# Mutating a nanobody against a Staphylococcus aureus DUF3427 protein

The binder, a nanobody, covered a patch of strands and loops, with a helix at one edge, on a DUF3427 domain-containing protein from Staphylococcus aureus.

Target sequence: LVGTEICIRDRLYGLFTFPQLYGLYLFLEDLIELSKYNNEKYQKGKNGLILYNKYSREDFSKIFNWNKNGSSVIMGYMIRSQEMPIFITYDKHEDISDSTKYEDEFLSQDELKWFTKSNRTLKSKEVQKILSHRAKGIKMYIFVQKKDDDGIYFYYLGTAGYIEGSEKQDKMPNGSNVVTMDLALDKAVRDDIYRYITN

Starting nanobody, numbered sequentially rather than by an antibody scheme: EVQLVESGGGLVQAGGSLRLSCAASGRTSSIYAMGWFRQAPGKERTFVARIKWSDGRTYYADSVKGRFTISRDNAKNTVYLQMNSLKPEDTAIYYCAANSSARSVTSYAYWGQGTQVTVSS

Here is the predicted structure of the unmutated complex.
Amino acid sequence: LVGTEICIRDRLYGLFTFPQLYGLYLFLEDLIELSKYNNEKYQKGKNGLILYNKYSREDFSKIFNWNKNGSSVIMGYMIRSQEMPIFITYDKHEDISDSTKYEDEFLSQDELKWFTKSNRTLKSKEVQKILSHRAKGIKMYIFVQKKDDDGIYFYYLGTAGYIEGSEKQDKMPNGSNVVTMDLALDKAVRDDIYRYITN
Amino acid sequence: EVQLVESGGGLVQAGGSLRLSCAASGRTSSIYAMGWFRQAPGKERTFVARIKWSDGRTYYADSVKGRFTISRDNAKNTVYLQMNSLKPEDTAIYYCAANSSARSVTSYAYWGQGTQVTVSS
């Protein structure tokens, strides 16, 4: 998005001081209006995402200018210097026995129990980066879909942060090390979306 | 807008117990969570325990799990820290802190003045 933001200094330093440059002035005014339109379209909510809109992994990559492979490679979550998208397929099917026990779970409308990928410990570099995400300026973006929805679109639930003291070393049933922690959503999930996802 | 007042600190022998209290006043309807932090001389302030106001969910630093219990009394807008099996390394100034519903769980906006806890060996 930074590419659509207009530098106010260029406008303020009098690029329009000569009447014979009137055509240039009108052209620059058009560019400024286009930039305002793009800024509004892609910067609603200051991060280009709109609460409760549905996004694919590819949509996220385009909005945040990740490389063209990023959308198809985001398997669960990925961490870059300032962004950590987390894509969750939420399963509340009671007939799924052992696997349901080891899945991400809403603890309330504003707190979510969450698992790392396999082969992670509290000492892993990736996990330490997650635990220090605020200090490193990394924003967590939460996307959730109900398991039986269309497979590529997720509701955007806003940003979240790790809850200090919630992290725990744990194991999957197959013995793989994982880390669990609780995430606090900056805004509680709206009632209708929450009930739909956790039904 | 929110004022926090700690009490209950003091001197206790190792193995003993103390109960800290933190009374909140002012715009208490905006409190999302309250917690306790502590600071030993020459050290950075560290997290001890947190309680979420709406549902009572609690979180503890590893160093105090099993020994300390945070609880709340909604009618009095008061949070308690029950400290059992105290050790000399628990010696610190204990601070009560609170955040509003609009803040992340580590961005505490309101702080008490602190109460000294000293655990003698």
């Amino acid at each position: 998005l930074v590419g659509t933001e207009i530098c106010i200094r260029d406008r303020l330093y009098g690029l329009f001081t000569f009447p014979q440059l009137y055509g240039l002035y009108l052209f620059l005014e058009d560019l400024i209006e286009l930039s305002k339109y793009n800024n509004e379209k892609y910067q609603k909510g200051k991060n280009g995402l709109i609460l409760y809109n549905k996004y694919s992994r590819e949509d996220f990559s385009k909005i945040f200018n990740w490389n063209k492979n990023g959308s198809s490679v985001i398997m669960g979550y990925m961490i870059r210097s300032q962004e950590m998208p987390i894509f969750i397929t939420y399963d509340k099917h009671e007939d799924i026995s052992d696997s349901t026990k080891y899945e991400d779970e809403f603890l309330s409308q504003d707190e979510l129990k969450w698992f790392t990928k396999s082969n992670r410990t509290l000492k892993s570099k990736e996990v330490q980066k997650i635990l220090s995400h605020r200090a490193k300026g990394i924003k967590m973006y939460i996307f959730v879909q109900k398991k039986d929805d269309d497979g590529i679109y997720f509701y955007y639930l806003g940003t979240a942060g790790y809850i200090e003291g919630s992290e725990k070393q744990d194991k999957m049933p197959n013995g793989s090390n994982v880390v669990t922690m609780d995430l606090a959503l900056d805004k509680a999930v709206r009632d209708d979306i929450y009930r739909y996802i956790t039904n | 807008e929110v004022q926090l007042v700690e009490s209950g600190g003091g001197l206790v022998q190792a193995g003993g117990s103390l109960r800290l209290s933190c009374a909140a006043s002012g715009r208490t309807s905006s409190i999302y969570a309250m917690g306790w932090f502590r600071q030993a001389p020459g050290k950075e302030r560290t997290f001890v325990a947190r309680i979420k106001w709406s549902d009572g969910r609690t979180y503890y630093a590893d160093s105090v799990k099993g020994r300390f219990t945070i609880s709340r009394d909604n009618a009095k807008n008061t949070v308690y820290l029950q400290m059992n099996s105290l050790k000399p390394e628990d010696t610190a100034i204990y601070y009560c802190a609170a955040n509003s519903s609009a803040r992340s769980v580590t961005s505490y906006a309101y702080w008490g003045q602190g109460t000294q806890v000293t655990v003698s060996s």

The patch mixed the target's acidic Asp110, Glu111, Asp182 and Asp186 with nonpolar Ile163 and Ala184 and basic Arg134. All structures and outcomes here were computed, not measured. Each mutant was made from the baseline, the best design up to that point.

## 1. Y32R+R50Y

Y32R+R50Y was predicted to bind far more loosely than the baseline. The binder's Tyr32, in CDR1, had hydrogen-bonded to the target's Asp110 and Glu111, while Arg50, in CDR2, grazed Glu111 and Ile163. No reliable pose emerged, and neither mutation could be blamed separately.

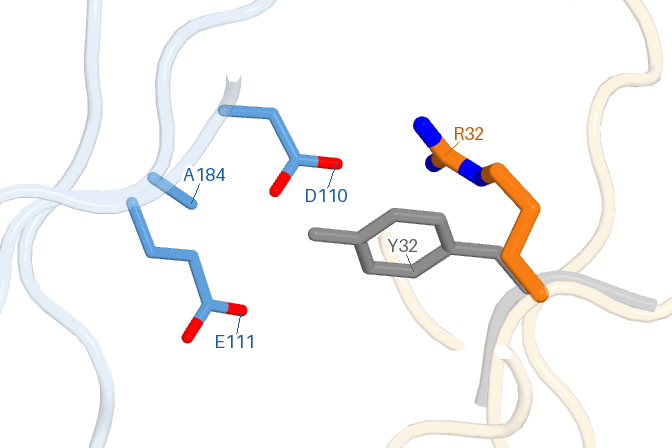
Y32R on the earlier pose near Asp110, Glu111 and Ala184, with the old side chain gray, the new orange and target residues blue. Each close-up shows one of several predicted models, with close polar atoms joined by dashes; the description keeps to bonds found in a majority of the models.

## 2. S107G

With S107G installed, the binder was expected to be superior, and it became the baseline. In CDR3, Ser107 had made no lasting contact, and glycine only brushed the target's Arg134. The binder's Arg103 gained backbone-mediated hydrogen bonds to Arg134, Leu185 and Asp186, although its Tyr32 and Thr106 lost bonds to Asp110 and Arg134, respectively. Glycine's flexibility may have let the loop resettle.

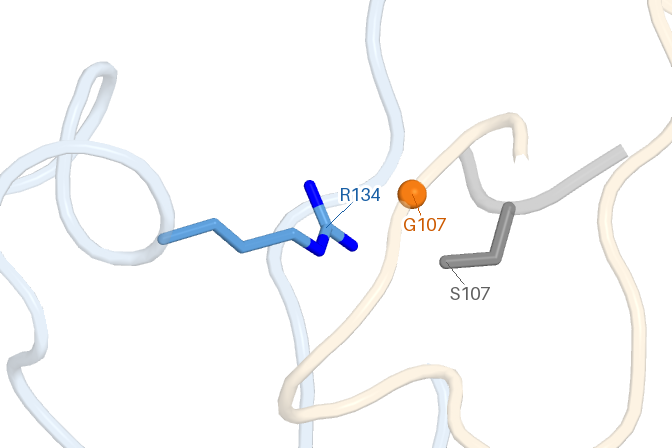
S107G beside the target's Arg134.

## 3. Y32M+S101R

Computationally, Y32M+S101R compared very unfavorably with the baseline. Tyr32 had bonded to the target's Glu111 and packed against Ala184, while Ser101, in CDR3, skimmed Asp186. Methionine lacks tyrosine's ring and hydroxyl, but without a dependable pose the cause stayed open.

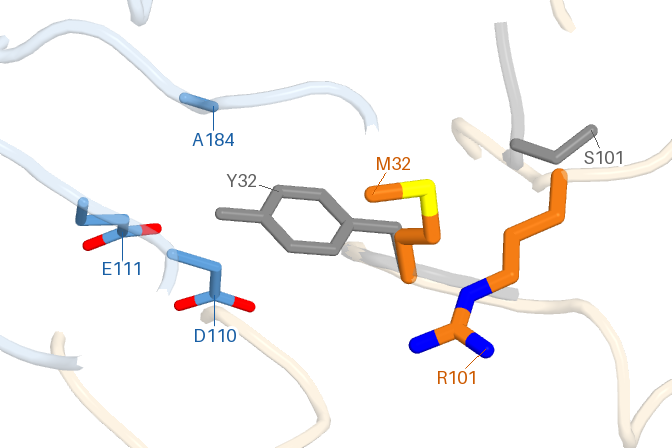
Y32M+S101R on the earlier pose near Asp110, Glu111 and Ala184.

## 4. S104Y+G107L

S104Y+G107L came out far looser in the prediction. Ser104, in CDR3, had hydrogen-bonded to the target's Thr159 and Asp186, and Gly107 lay near Arg134. Two bulkier side chains may have crowded the loop, though no credible pose was available to show it.

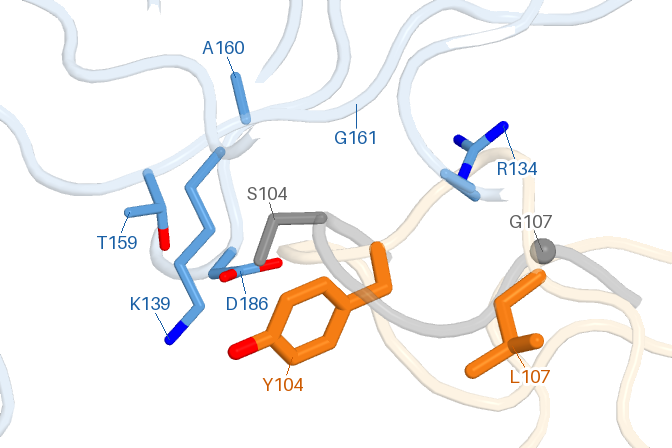
S104Y+G107L on the earlier pose near Arg134, Thr159 and Asp186.

## 5. Y59G+V105I

With Y59G+V105I, the modelled binder was greatly inferior. Tyr59, in CDR2, had rested on the target's Ile163, Gly165 and Ser166 and bonded to Glu111 and Asp182; glycine kept none of this. Ile105, in CDR3, was as peripheral as valine had been. The binder's Phe47 also left Glu164, and Lys52 lost its Glu111 salt bridge. Removing the ring seemed the likelier cause.

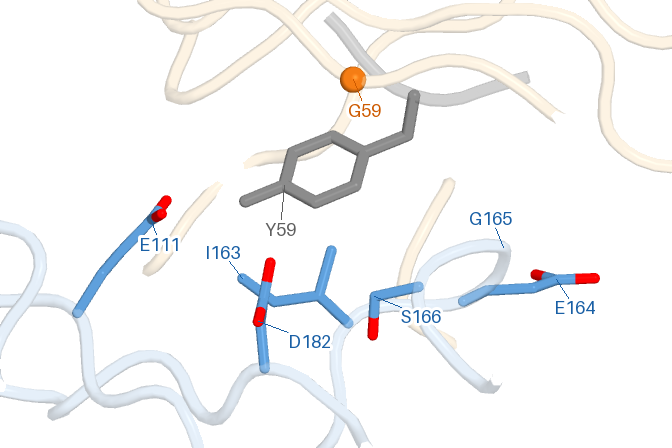
Y59G near the target's Glu111, Ile163 to Ser166, and Asp182.

## 6. K52A+G107M

Computed binding for K52A+G107M fell far below the baseline's, with no trustworthy pose. Lys52, in CDR2, had formed salt bridges with the target's Asp110 and Glu111 and a hydrogen bond with Ser108. Alanine can do neither, though methionine replacing the barely engaged Gly107 may also have contributed.

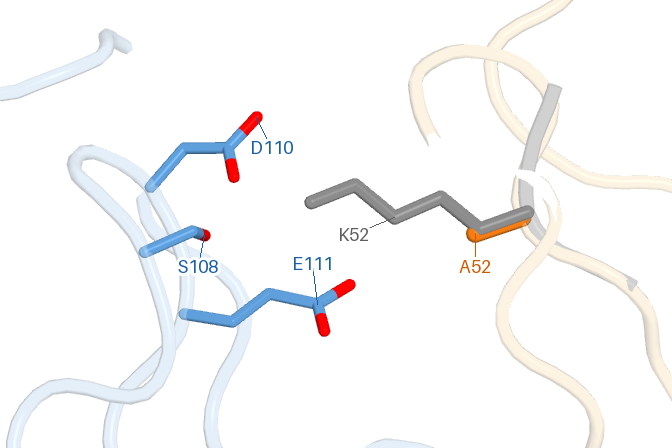
K52A on the earlier pose near Ser108, Asp110 and Glu111.

## 7. A102G+V105P

A102G+V105P was predicted to bind more tightly and became the baseline. Gly102, in CDR3, gave up alanine's faint touch on the target's Asp186, while Pro105 packed against Ala184 and Asp186. The binder's Thr106 reached Gly161 and Ile163, and Tyr32 regained its Asp110 bond, although Arg103 and Lys52 lost hydrogen bonds. Together, flexible glycine and rigid proline may have reshaped the loop.

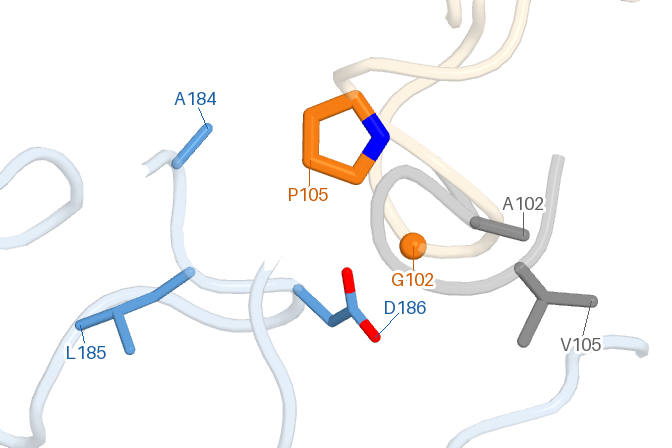
A102G+V105P near Ala184, Leu185 and Asp186, with the old binder laid onto the new pose.

## 8. R50Y+R103Y

With R50Y+R103Y, the binder was expected to be much worse, and it found no convincing pose. Arg50 had packed against the target's Ile163, and Arg103 by then had no stable contact. Losing two positive charges near an acidic surface might have mattered, but these sparse contacts explained little.

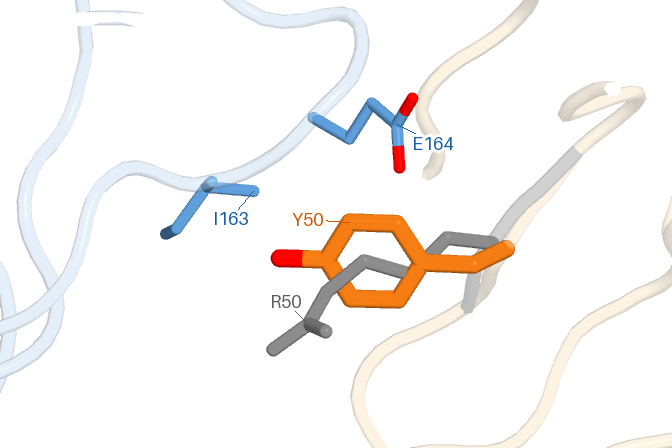
R50Y on the earlier pose near Ile163 and Glu164.

## 9. P105S+G107E

Computationally, P105S+G107E compared favorably with the baseline and replaced it. Ser105 still packed against the target's Ala184, added a hydrogen bond to the Leu185 backbone, and bonded to Asp186 through its own backbone. Serine offers a hydroxyl and a backbone NH, both absent in proline. Glu107 packed against Arg134, a plausible charge match, though no salt bridge appeared. The two contributions could not be separated.

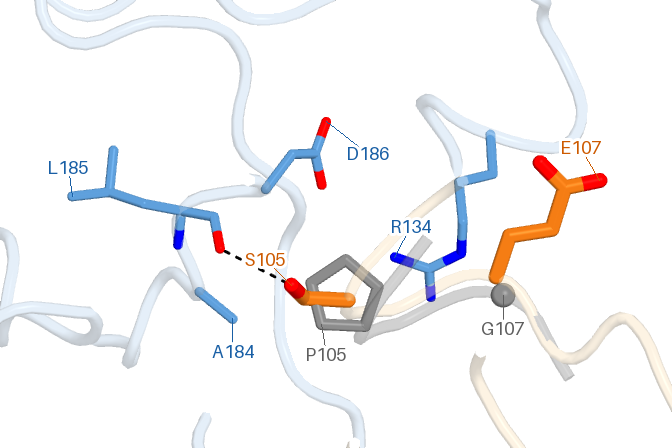
P105S+G107E near the target's Arg134, Ala184, Leu185 and Asp186.

## 10. K52N+R103N

Predicted binding for K52N+R103N was far looser. Asn52 hydrogen-bonded to the target's Glu111 but lost lysine's two salt bridges and its Ser108 bond, and the binder's Asp55 now sat near the like-charged Glu111. Asn103 lost only a marginal contact with Asp186. A neutral amide was probably a poor substitute for lysine here.

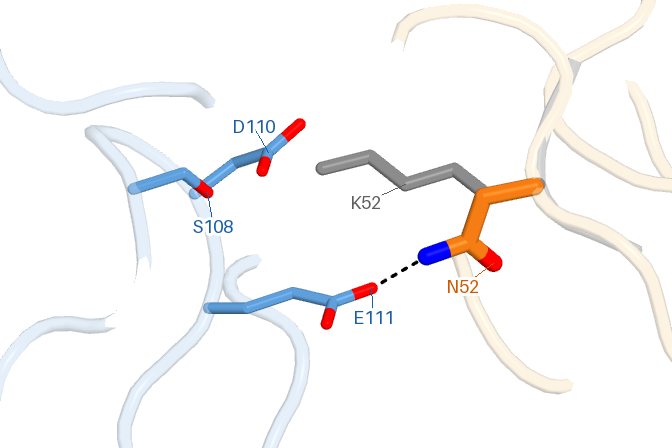
K52N near the target's Ser108, Asp110 and Glu111.

## 11. R50F+Y59G

With R50F+Y59G, the binder was modelled as far inferior and had no reliable pose. Both original residues had packed against the target's Ile163, and Tyr59 also covered Gly165, Ser166 and Asp182. Glycine could not fill that space, though either mutation might have been responsible.

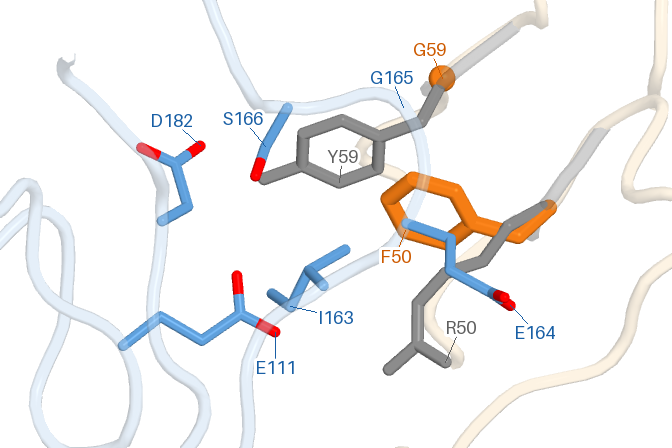
R50F+Y59G on the earlier pose near Ile163 to Ser166 and Asp182.

## 12. R50N

R50N compared very poorly with the baseline in the calculation. This mutation alone left no dependable pose, although Arg50 had only packed against the target's Ile163. Its length or charge may have supported the interface indirectly. Its loss could also have been enough to account for mutants 1, 8 and 11.

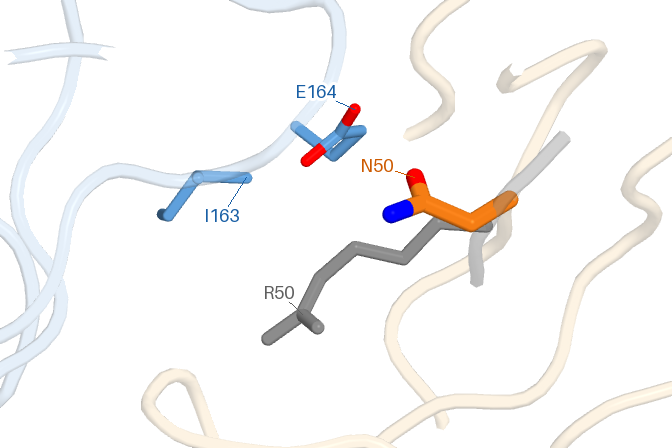
R50N near the target's Ile163 and Glu164.

## 13. Y59R+R103G

Y59R+R103G was predicted to be far looser. Arg59 still lay against the target's Gly165 and Ser166 and formed a salt bridge with Asp182, but lost tyrosine's packing on Ile163. Gly103 grazed Asp186 as arginine had. The new charge pair apparently did not make up for losing the ring, Arg103, or both.

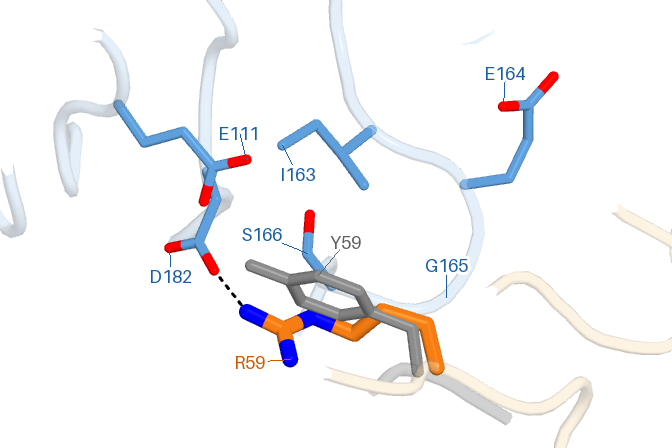
Y59R near the target's Ile163 to Ser166 and Asp182.

## 14. Y32F

With Y32F, the binder was expected to be inferior. Phenylalanine preserved the packing against the target's Asp110 and Ala184 but lost the hydrogen bond to Glu111. Since only a hydroxyl was removed, that bond probably accounted for the difference.

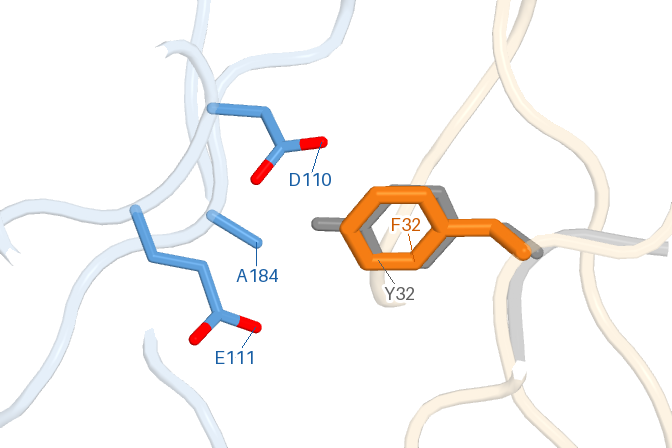
Y32F near the target's Asp110, Glu111 and Ala184.

## 15. Y32L+S105Y

Computationally, Y32L+S105Y bound much less favorably, without a credible pose. Leucine could not reproduce Tyr32's bond to the target's Glu111, and tyrosine may have been too large for Ser105's place against Ala184 and Leu185.

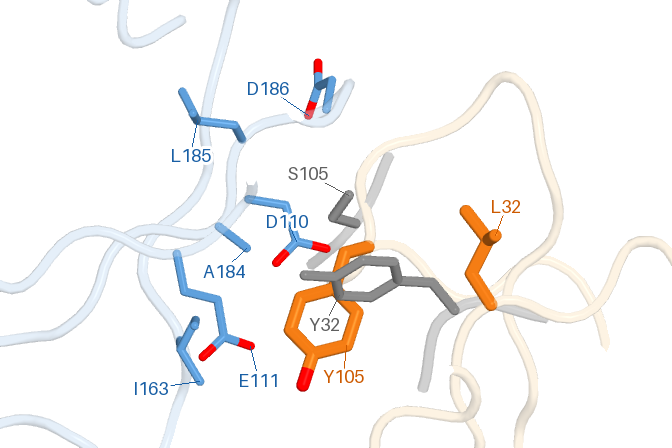
Y32L+S105Y near the target's Asp110, Glu111 and Ala184 to Asp186.

## 16. S105M

S105M was predicted to loosen binding. Methionine packed against the target's Asp186 but gave up serine's Ala184 contact and its hydrogen bonds to Leu185 and Asp186. The binder's Thr106 picked up Ile163, apparently too little to compensate. A small polar residue seemed to fit better.

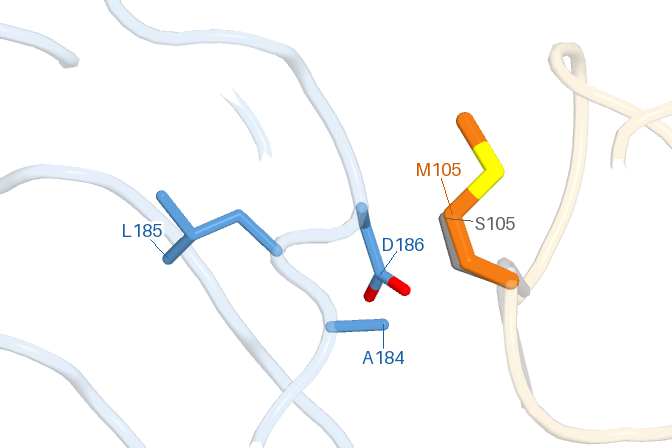
S105M near the target's Ala184, Leu185 and Asp186.

## 17. K52Y+Y59K

With K52Y+Y59K, the modelled binder was far worse, and its pose was unresolved. The exchange preserved net charge but removed the lysine from the target's Asp110 and Glu111, and the ring from Ile163 and Gly165. Placement evidently counted for more than composition.

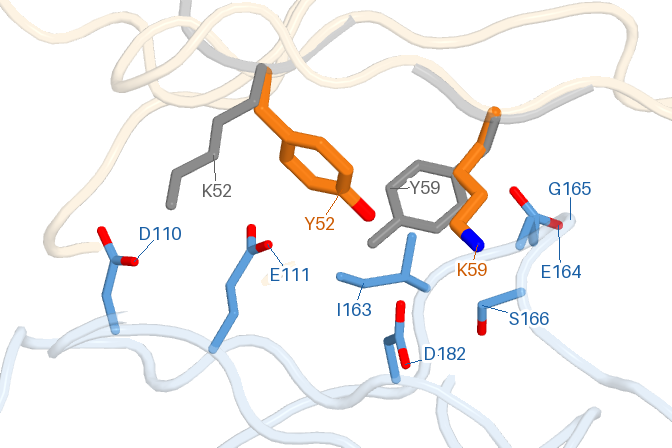
K52Y+Y59K on the earlier pose near Asp110, Glu111, Ile163 and Asp182.

## 18. R57Y+T106H

Computed binding for R57Y+T106H was weaker than the baseline's. In CDR2, Arg57's salt bridge to the target's Glu111 vanished, and tyrosine found no lasting partner. His106 bonded to Arg134, as threonine had, and also to Asp186, while the binder's Ser105 slipped off Ala184. The lost salt bridge may have outweighed the gains, but neither mutation was tested alone.

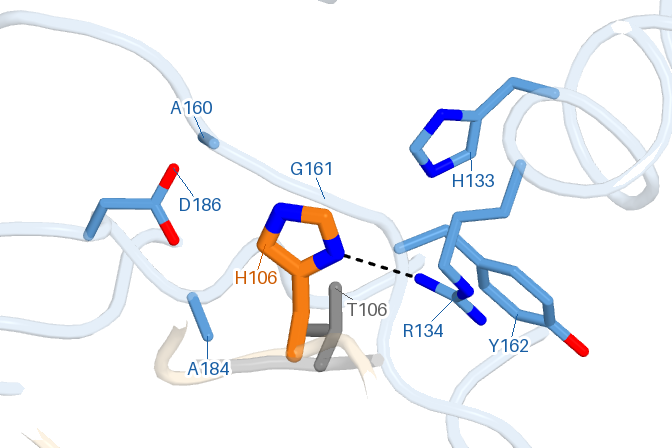
T106H near the target's Arg134, Ala160, Gly161 and Asp186.

## What the target wants from a binder

The best design was mutant 9, which carried A102G, V105S and S107E relative to the start. It was predicted to bind far better than the starting nanobody, with a confidently modelled interface.

Final sequence: EVQLVESGGGLVQAGGSLRLSCAASGRTSSIYAMGWFRQAPGKERTFVARIKWSDGRTYYADSVKGRFTISRDNAKNTVYLQMNSLKPEDTAIYYCAANSSGRSSTEYAYWGQGTQVTVSS

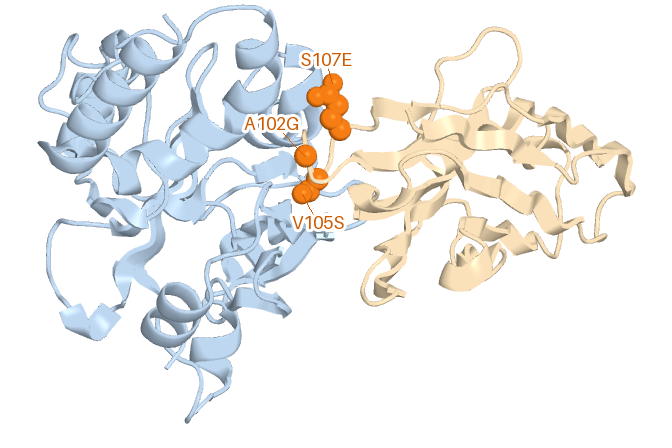
The final complex, with the target pale blue, the binder pale orange and side chains that differ from the start as orange spheres.

The predictions favored positive charge at binder positions 52 and 57, facing the target's Asp110 and Glu111 pair, and tyrosines at 32 and 59, combining packing with hydrogen bonds to Glu111 and Asp182. They also favored keeping Arg50 against Ile163, despite its modest contact. Framework Phe47 covered the target's Glu164 and Gly165 but was never varied.

Every predicted gain came from CDR3. The preferred combination had glycine at 102, a small hydrogen-bonding serine at 105 beside the target's Ala184 to Asp186, and Thr106 and Glu107 against Arg134. The predictions argued against removing CDR2's positive charges, replacing either tyrosine, or putting bulky side chains at 105, although only the costs of R50N, Y32F and S105M were established by single mutations.